User: The target is a DUF6869 domain-containing protein from Xanthomonadaceae, possibly just one domain of it.

Target sequence: MDRWSSIGEWADAYIRVYDQDASLDETHPDYLAAYEFMVELVGPAAEECWDGILAVVERRPSEKVLGMLAAGPVEDLINHSGNEFIDRIEERSRRDPFFRQMLHGVWESGSREVWARVEAARGVNGNAA

Starting minibinder: GLEAKYEEVVKTKDLAAAQALHKEILAYMDENGKSDEILDLYGRHRMVQTPLAAEEPARRRRQ

How does the binder sit?

Model: Mainly on its third helix. There, binder D40 hydrogen-bonds to target Y35, and binder Y42 to target D76. Binder R46 forms a salt bridge with D76 and bonds to the backbone of target A71 and G72. Binder M47 nestles among target S23, Y31, A34 and Y35, while binder T50 and P51 cover target M68. Farther along, binder A53, E56 and P57 meet target W107. All structures and binding outcomes here are computed estimates, and none has been measured.

User: Does V9I with Q19E favour binding or disfavour it?

Model: Neither, the prediction suggests. Binder position 9, in the first helix, has no stable target contact, and position 19, in the second, only grazes target W107 as either residue. Binder A53 loses its backbone hydrogen bond to W107 without evident cost. The starting design remains the baseline.

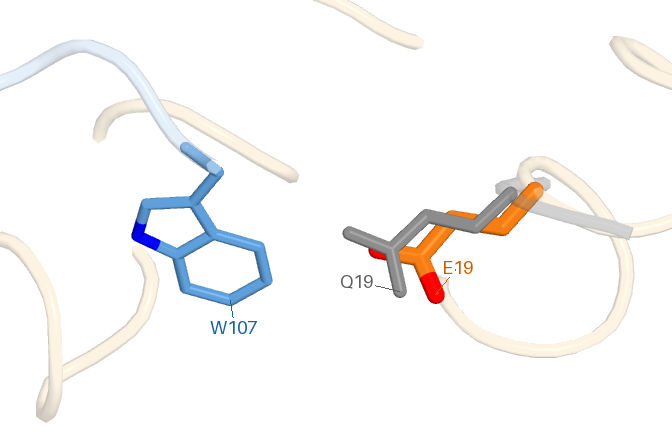
Q19E beside target W107, with the old side chain gray, the new one orange and target residues blue. Dashes in these pictures mark polar contacts in a single prediction; the discussion ignores those that don't recur across predictions.

User: If the V48Y and R59K variant were made, would it lose grip on the target?

Model: Yes, its grip is expected to loosen. Both positions are in the binder's third helix. Tyrosine leans on target L24, which valine only brushed, while lysine gives up arginine's faint touch on target G67. These contacts don't explain the decline, and neither mutation is kept.

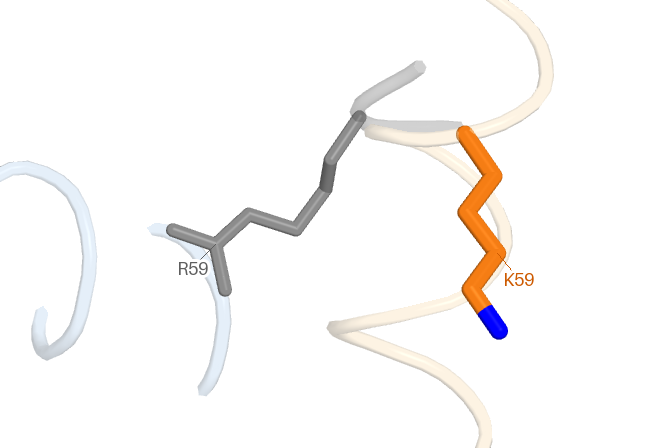
R59K, with the old binder laid onto the new pose and no target residue close enough to draw.

User: Is binding lost with D36E?

Model: No, it's predicted to be preserved. This third-helix residue keeps its charge and makes no lasting target contact at either length. The baseline stands.

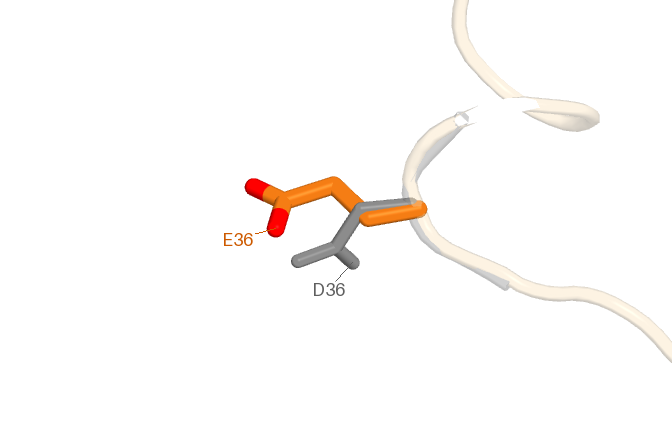
D36E, with no target residue near enough to show.

User: Evaluate A53M: better binder, worse binder, or equivalent?

Model: A better binder, as modelled. Like alanine, methionine lies against target W107 and hydrogen-bonds to it through the backbone, though binder L15 loses touch with that ring. A longer nonpolar side chain may cover tryptophan better, but no new contact accounts for the gain. A53M joins the baseline.

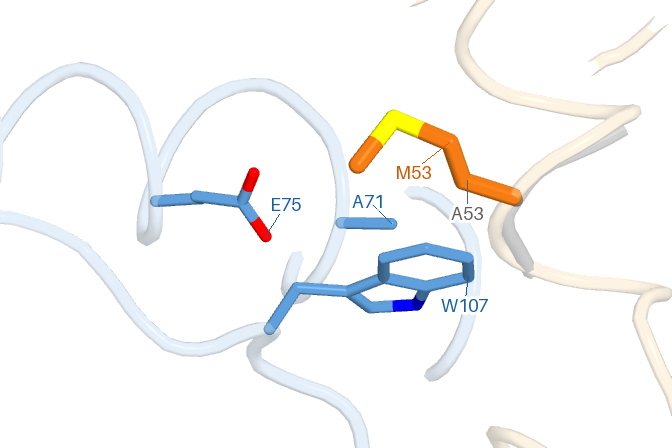
A53M with target A71, E75 and W107.

User: After Y42Q, how well does this binder bind?

Model: Far less well than before, by prediction. The tyrosine rests against target M38 and V42 and hydrogen-bonds to target D76, whereas glutamine merely skims target M38, V39 and L41. Binder K34 also loses its bond to the V42 backbone. The site seems to need a ring that covers nonpolar surface while holding a hydroxyl out to the acid. Tyrosine stays.

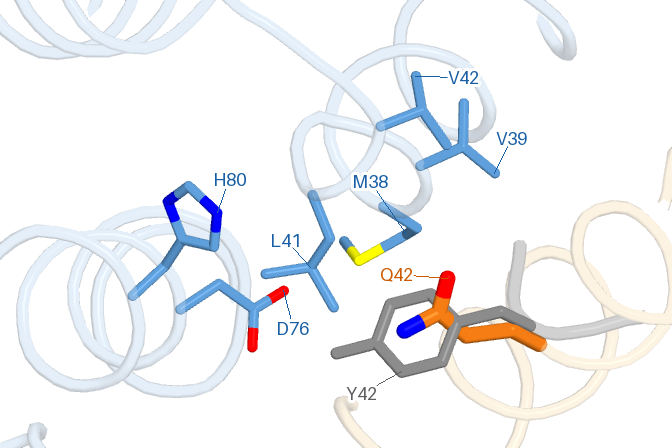
Y42Q among target M38, V39, L41, V42, D76 and H80.

User: Does L26D help or hurt?

Model: Neither, in the model. Leucine, in the binder's second helix, leans against target H80, and aspartate instead hydrogen-bonds to target N79 and H80. Polar bonds may simply be compensating for lost nonpolar contact. The baseline is unchanged.

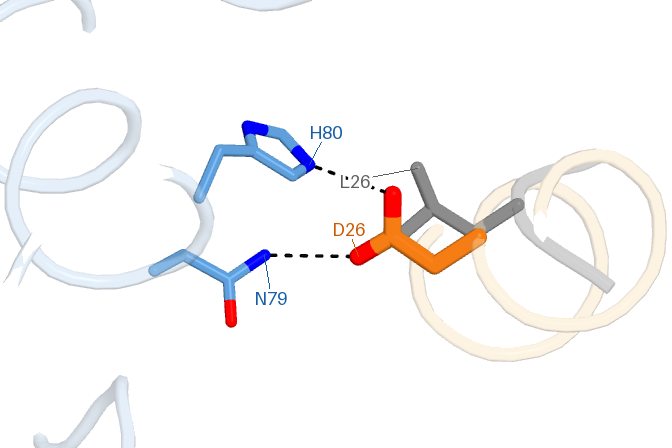
L26D next to target N79 and H80.

User: Does L39W favour binding or disfavour it?

Model: The prediction disfavours it. This third-helix leucine lightly touches target Y35, V39 and V42, while tryptophan settles against target H80. Binder Y42 gains a bond to H80 but leaves target M38 and V42, and binder K34 loses its backbone bond to V42. The bulky ring probably disturbs its neighbours' fit. Leucine is retained.

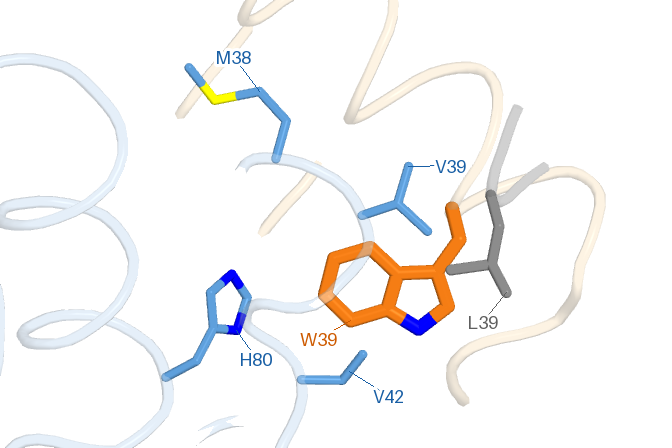
L39W with target M38, V39, V42 and H80.

User: Would a variant with L2M and P57N lose grip on the target?

Model: No, its predicted grip tightens. Binder position 2, in the first helix, stays off the target. P57 has no stable contact in the current baseline, but asparagine lies against target W107 and hydrogen-bonds to it and to the backbone of target G105. Replacing proline may also steady the helix. N57 is the likelier contributor, though this trial can't separate the mutations. Both enter the baseline.

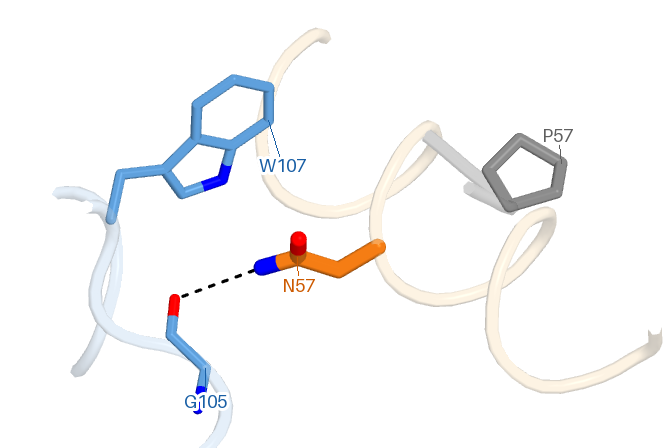
P57N near target G105 and W107, with the old binder superimposed on the new pose.

User: Is binding lost with D36E and M53A together?

Model: No, computed binding holds. Binder position 36 again stays clear of the target. Alanine keeps the contact with target W107 and adds a backbone bond to it, and binder L15 returns to the ring, while binder N57 loses its bond there. These shifts may offset one another. Neither mutation is adopted.

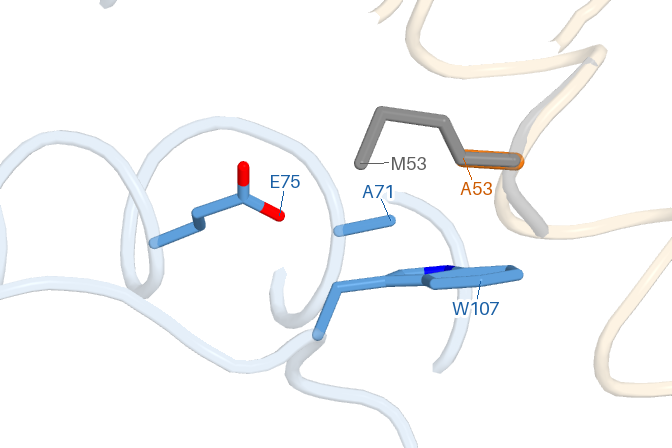
M53A alongside target A71, E75 and W107.

User: Evaluate V48A with R61Q: better, worse, or equivalent?

Model: Equivalent, as predicted. Binder position 48 still just grazes target L24, and glutamine, near the binder's end, picks up faint contact with target H104 and N125. Binder N57 loses its contacts with target G105 and W107, which cautions against crediting those bonds for the earlier gain. The baseline carries on.

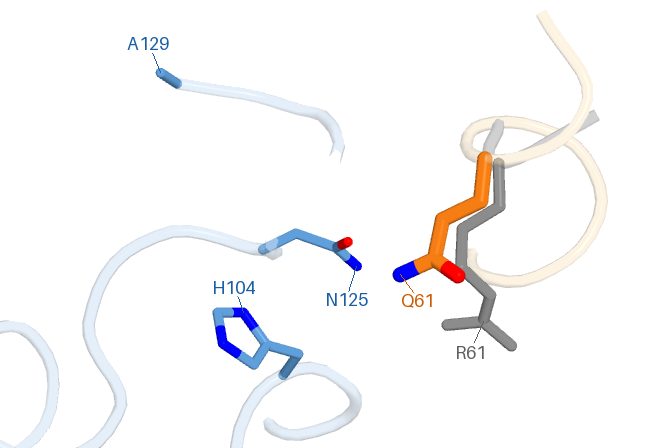
R61Q near target H104, N125 and A129.

User: After M53A alone, how well does this binder bind?

Model: Probably about as well as before, going by the model. Alanine again bonds to target W107 through its backbone, and binder L15 regains the ring. Methionine's earlier advantage doesn't show with M2 and N57 present, so it may depend on context. M53 stays in the baseline.

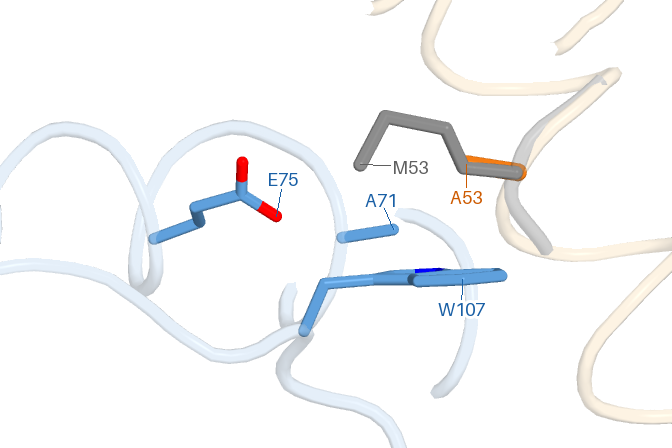
M53A on its own, with target A71, E75 and W107.

User: Does D40E with R61Y help or hurt?

Model: It hurts predicted binding badly. Binder D40 hydrogen-bonds to target Y35, but glutamate makes only glancing contact. Tyrosine at binder position 61 brushes target H104, where arginine had no stable partner. The longer acid plausibly misplaces its carboxylate, although R61Y can't be cleared. Both are discarded.

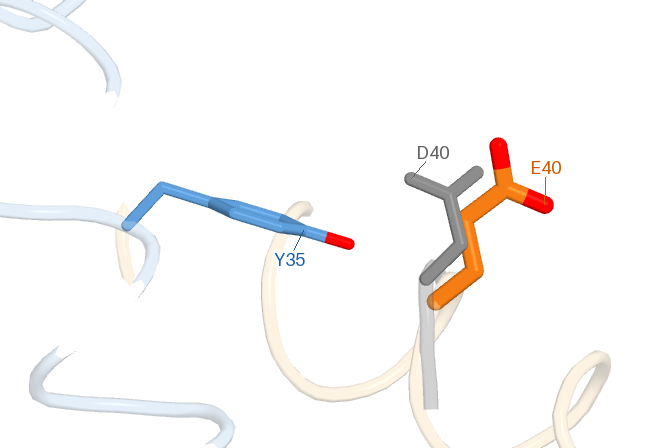
D40E beside target Y35.

User: Does Y42D with R44F favour binding or disfavour it?

Model: It is strongly disfavoured in the prediction. Aspartate loses tyrosine's contact with target V42 and its bond to target D76, an acid it could repel. Phenylalanine drops arginine's light contacts with target E26, Y31 and Y35. The hydrogen bonds from binder K34 and D40 disappear too. Given Y42Q, losing the tyrosine could be enough, but R44F may contribute. The baseline stands.

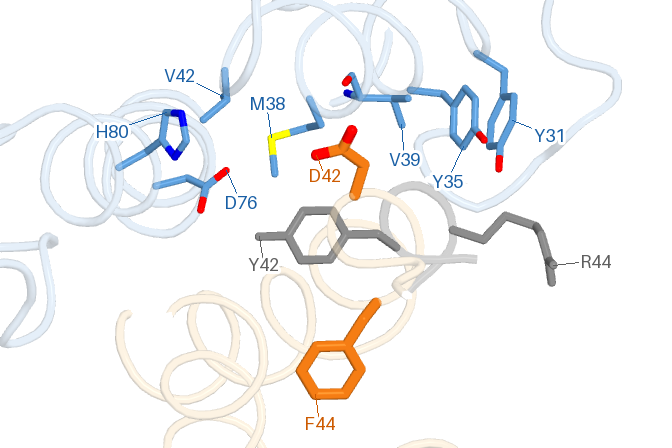
Y42D and R44F with target Y31, Y35, M38, V39, V42, D76 and H80.

User: If Q19V and T50Y were made together, would the binder lose grip?

Model: Yes, its modelled grip loosens sharply. Binder position 19 still only skims target W107. T50 fits against target M68, A71 and G72, while tyrosine leaves M68, reaches target M38 and P73, and bonds to target D76. Binder R46 loses its bond to the G72 backbone. Despite the new contacts, the ring probably crowds a close approach between helices, though T50Y isn't tested alone. Neither mutation is kept.

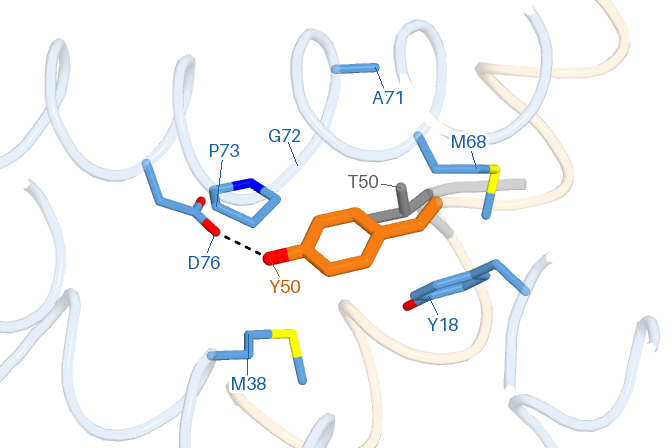
T50Y among target Y18, M38, M68, A71, G72, P73 and D76.

User: Is binding lost with M53I?

Model: No, the prediction is a gain. Isoleucine keeps methionine's contact with target W107 and adds target A71, while binder Q19 now rests against W107. A compact, branched nonpolar side chain seems to fit well between A71 and the ring. M53I goes into the baseline.

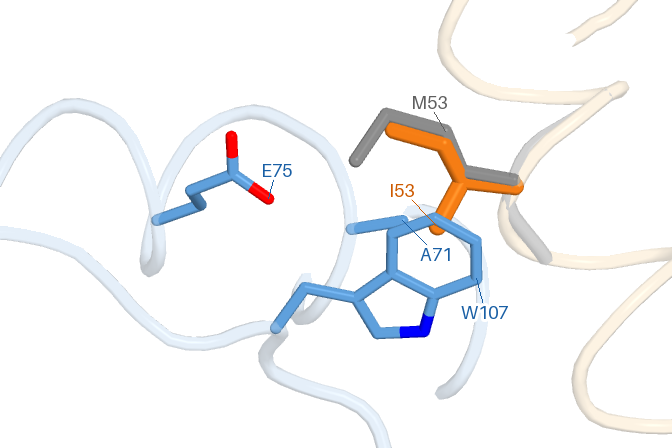
M53I with target A71, E75 and W107.

User: Evaluate M47H: better, worse, or equivalent?

Model: A worse binder, computationally. Histidine keeps methionine's contacts with target Y31, A34 and Y35, adds target L24 and bonds to the backbone of target S23. However, binder D40 loses its bond to Y35, and binder T50 leaves target M68. A rigid polar ring may suit this largely nonpolar pocket less than flexible methionine, which stays.

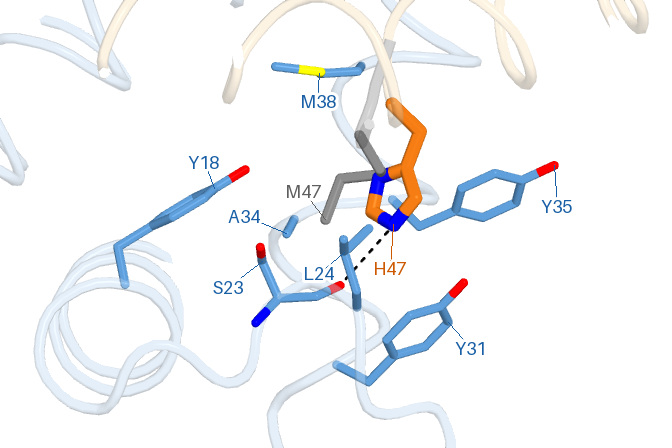
M47H among target Y18, S23, L24, Y31, A34, Y35 and M38.

User: After I53Y, how well does this binder bind?

Model: Less well than before, the model suggests. Tyrosine still meets target A71 and W107 and extends to target E75, but binder Q19 loses its hold on W107. The ring may be too bulky for a space that accepts alanine, methionine and isoleucine. I53 remains.

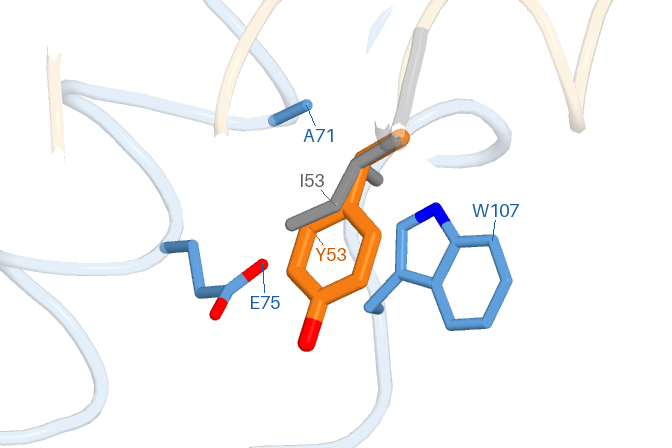
I53Y beside target A71, E75 and W107.

User: Which design comes out best overall?

Model: The one carrying L2M, A53I and P57N relative to the start. It is predicted to bind far better than the starting design, with a confidently modelled interface.

Final sequence: GMEAKYEEVVKTKDLAAAQALHKEILAYMDENGKSDEILDLYGRHRMVQTPLIAEENARRRRQ

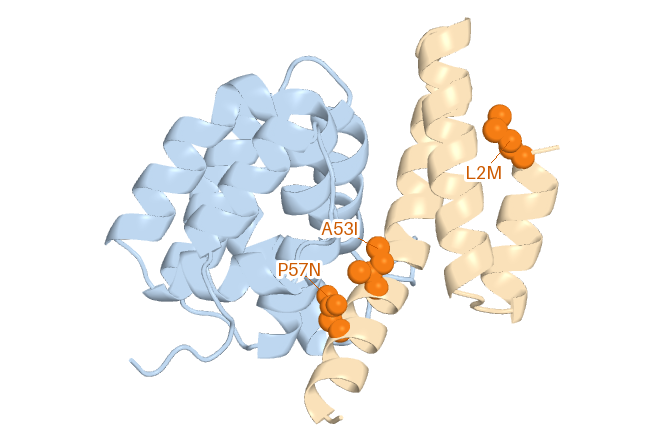
The whole final complex, with the target pale blue, the binder pale orange and side chains that differ from the start as orange spheres.

User: What does this target want from a binder?

Model: The predictions favour a helix running from target Y35 and V42, past M68 and A71, to W107. The clearest requirement is tyrosine at binder position 42, covering target V42 and bonding to D76. Binder R46, never varied, bonds to the target backbone at A71 and G72 and pairs with target E75 and D76 in the final design. Flexible, nonpolar methionine is preferred over histidine at binder position 47. Short aspartate at 40 and small threonine at 50 also look important, though each was changed only alongside another mutation.

Near target W107, the predictions favour medium-sized, nonpolar isoleucine at binder position 53 and, less certainly, asparagine at 57. They argue against smaller polar residues at 42, and against bulky aromatics at 39, 53 and probably 50. Binder positions 26 and 36 tolerate the changes tried. Extra contacts alone are a poor guide, since several variants gain some while disturbing their neighbours and are predicted to bind less well.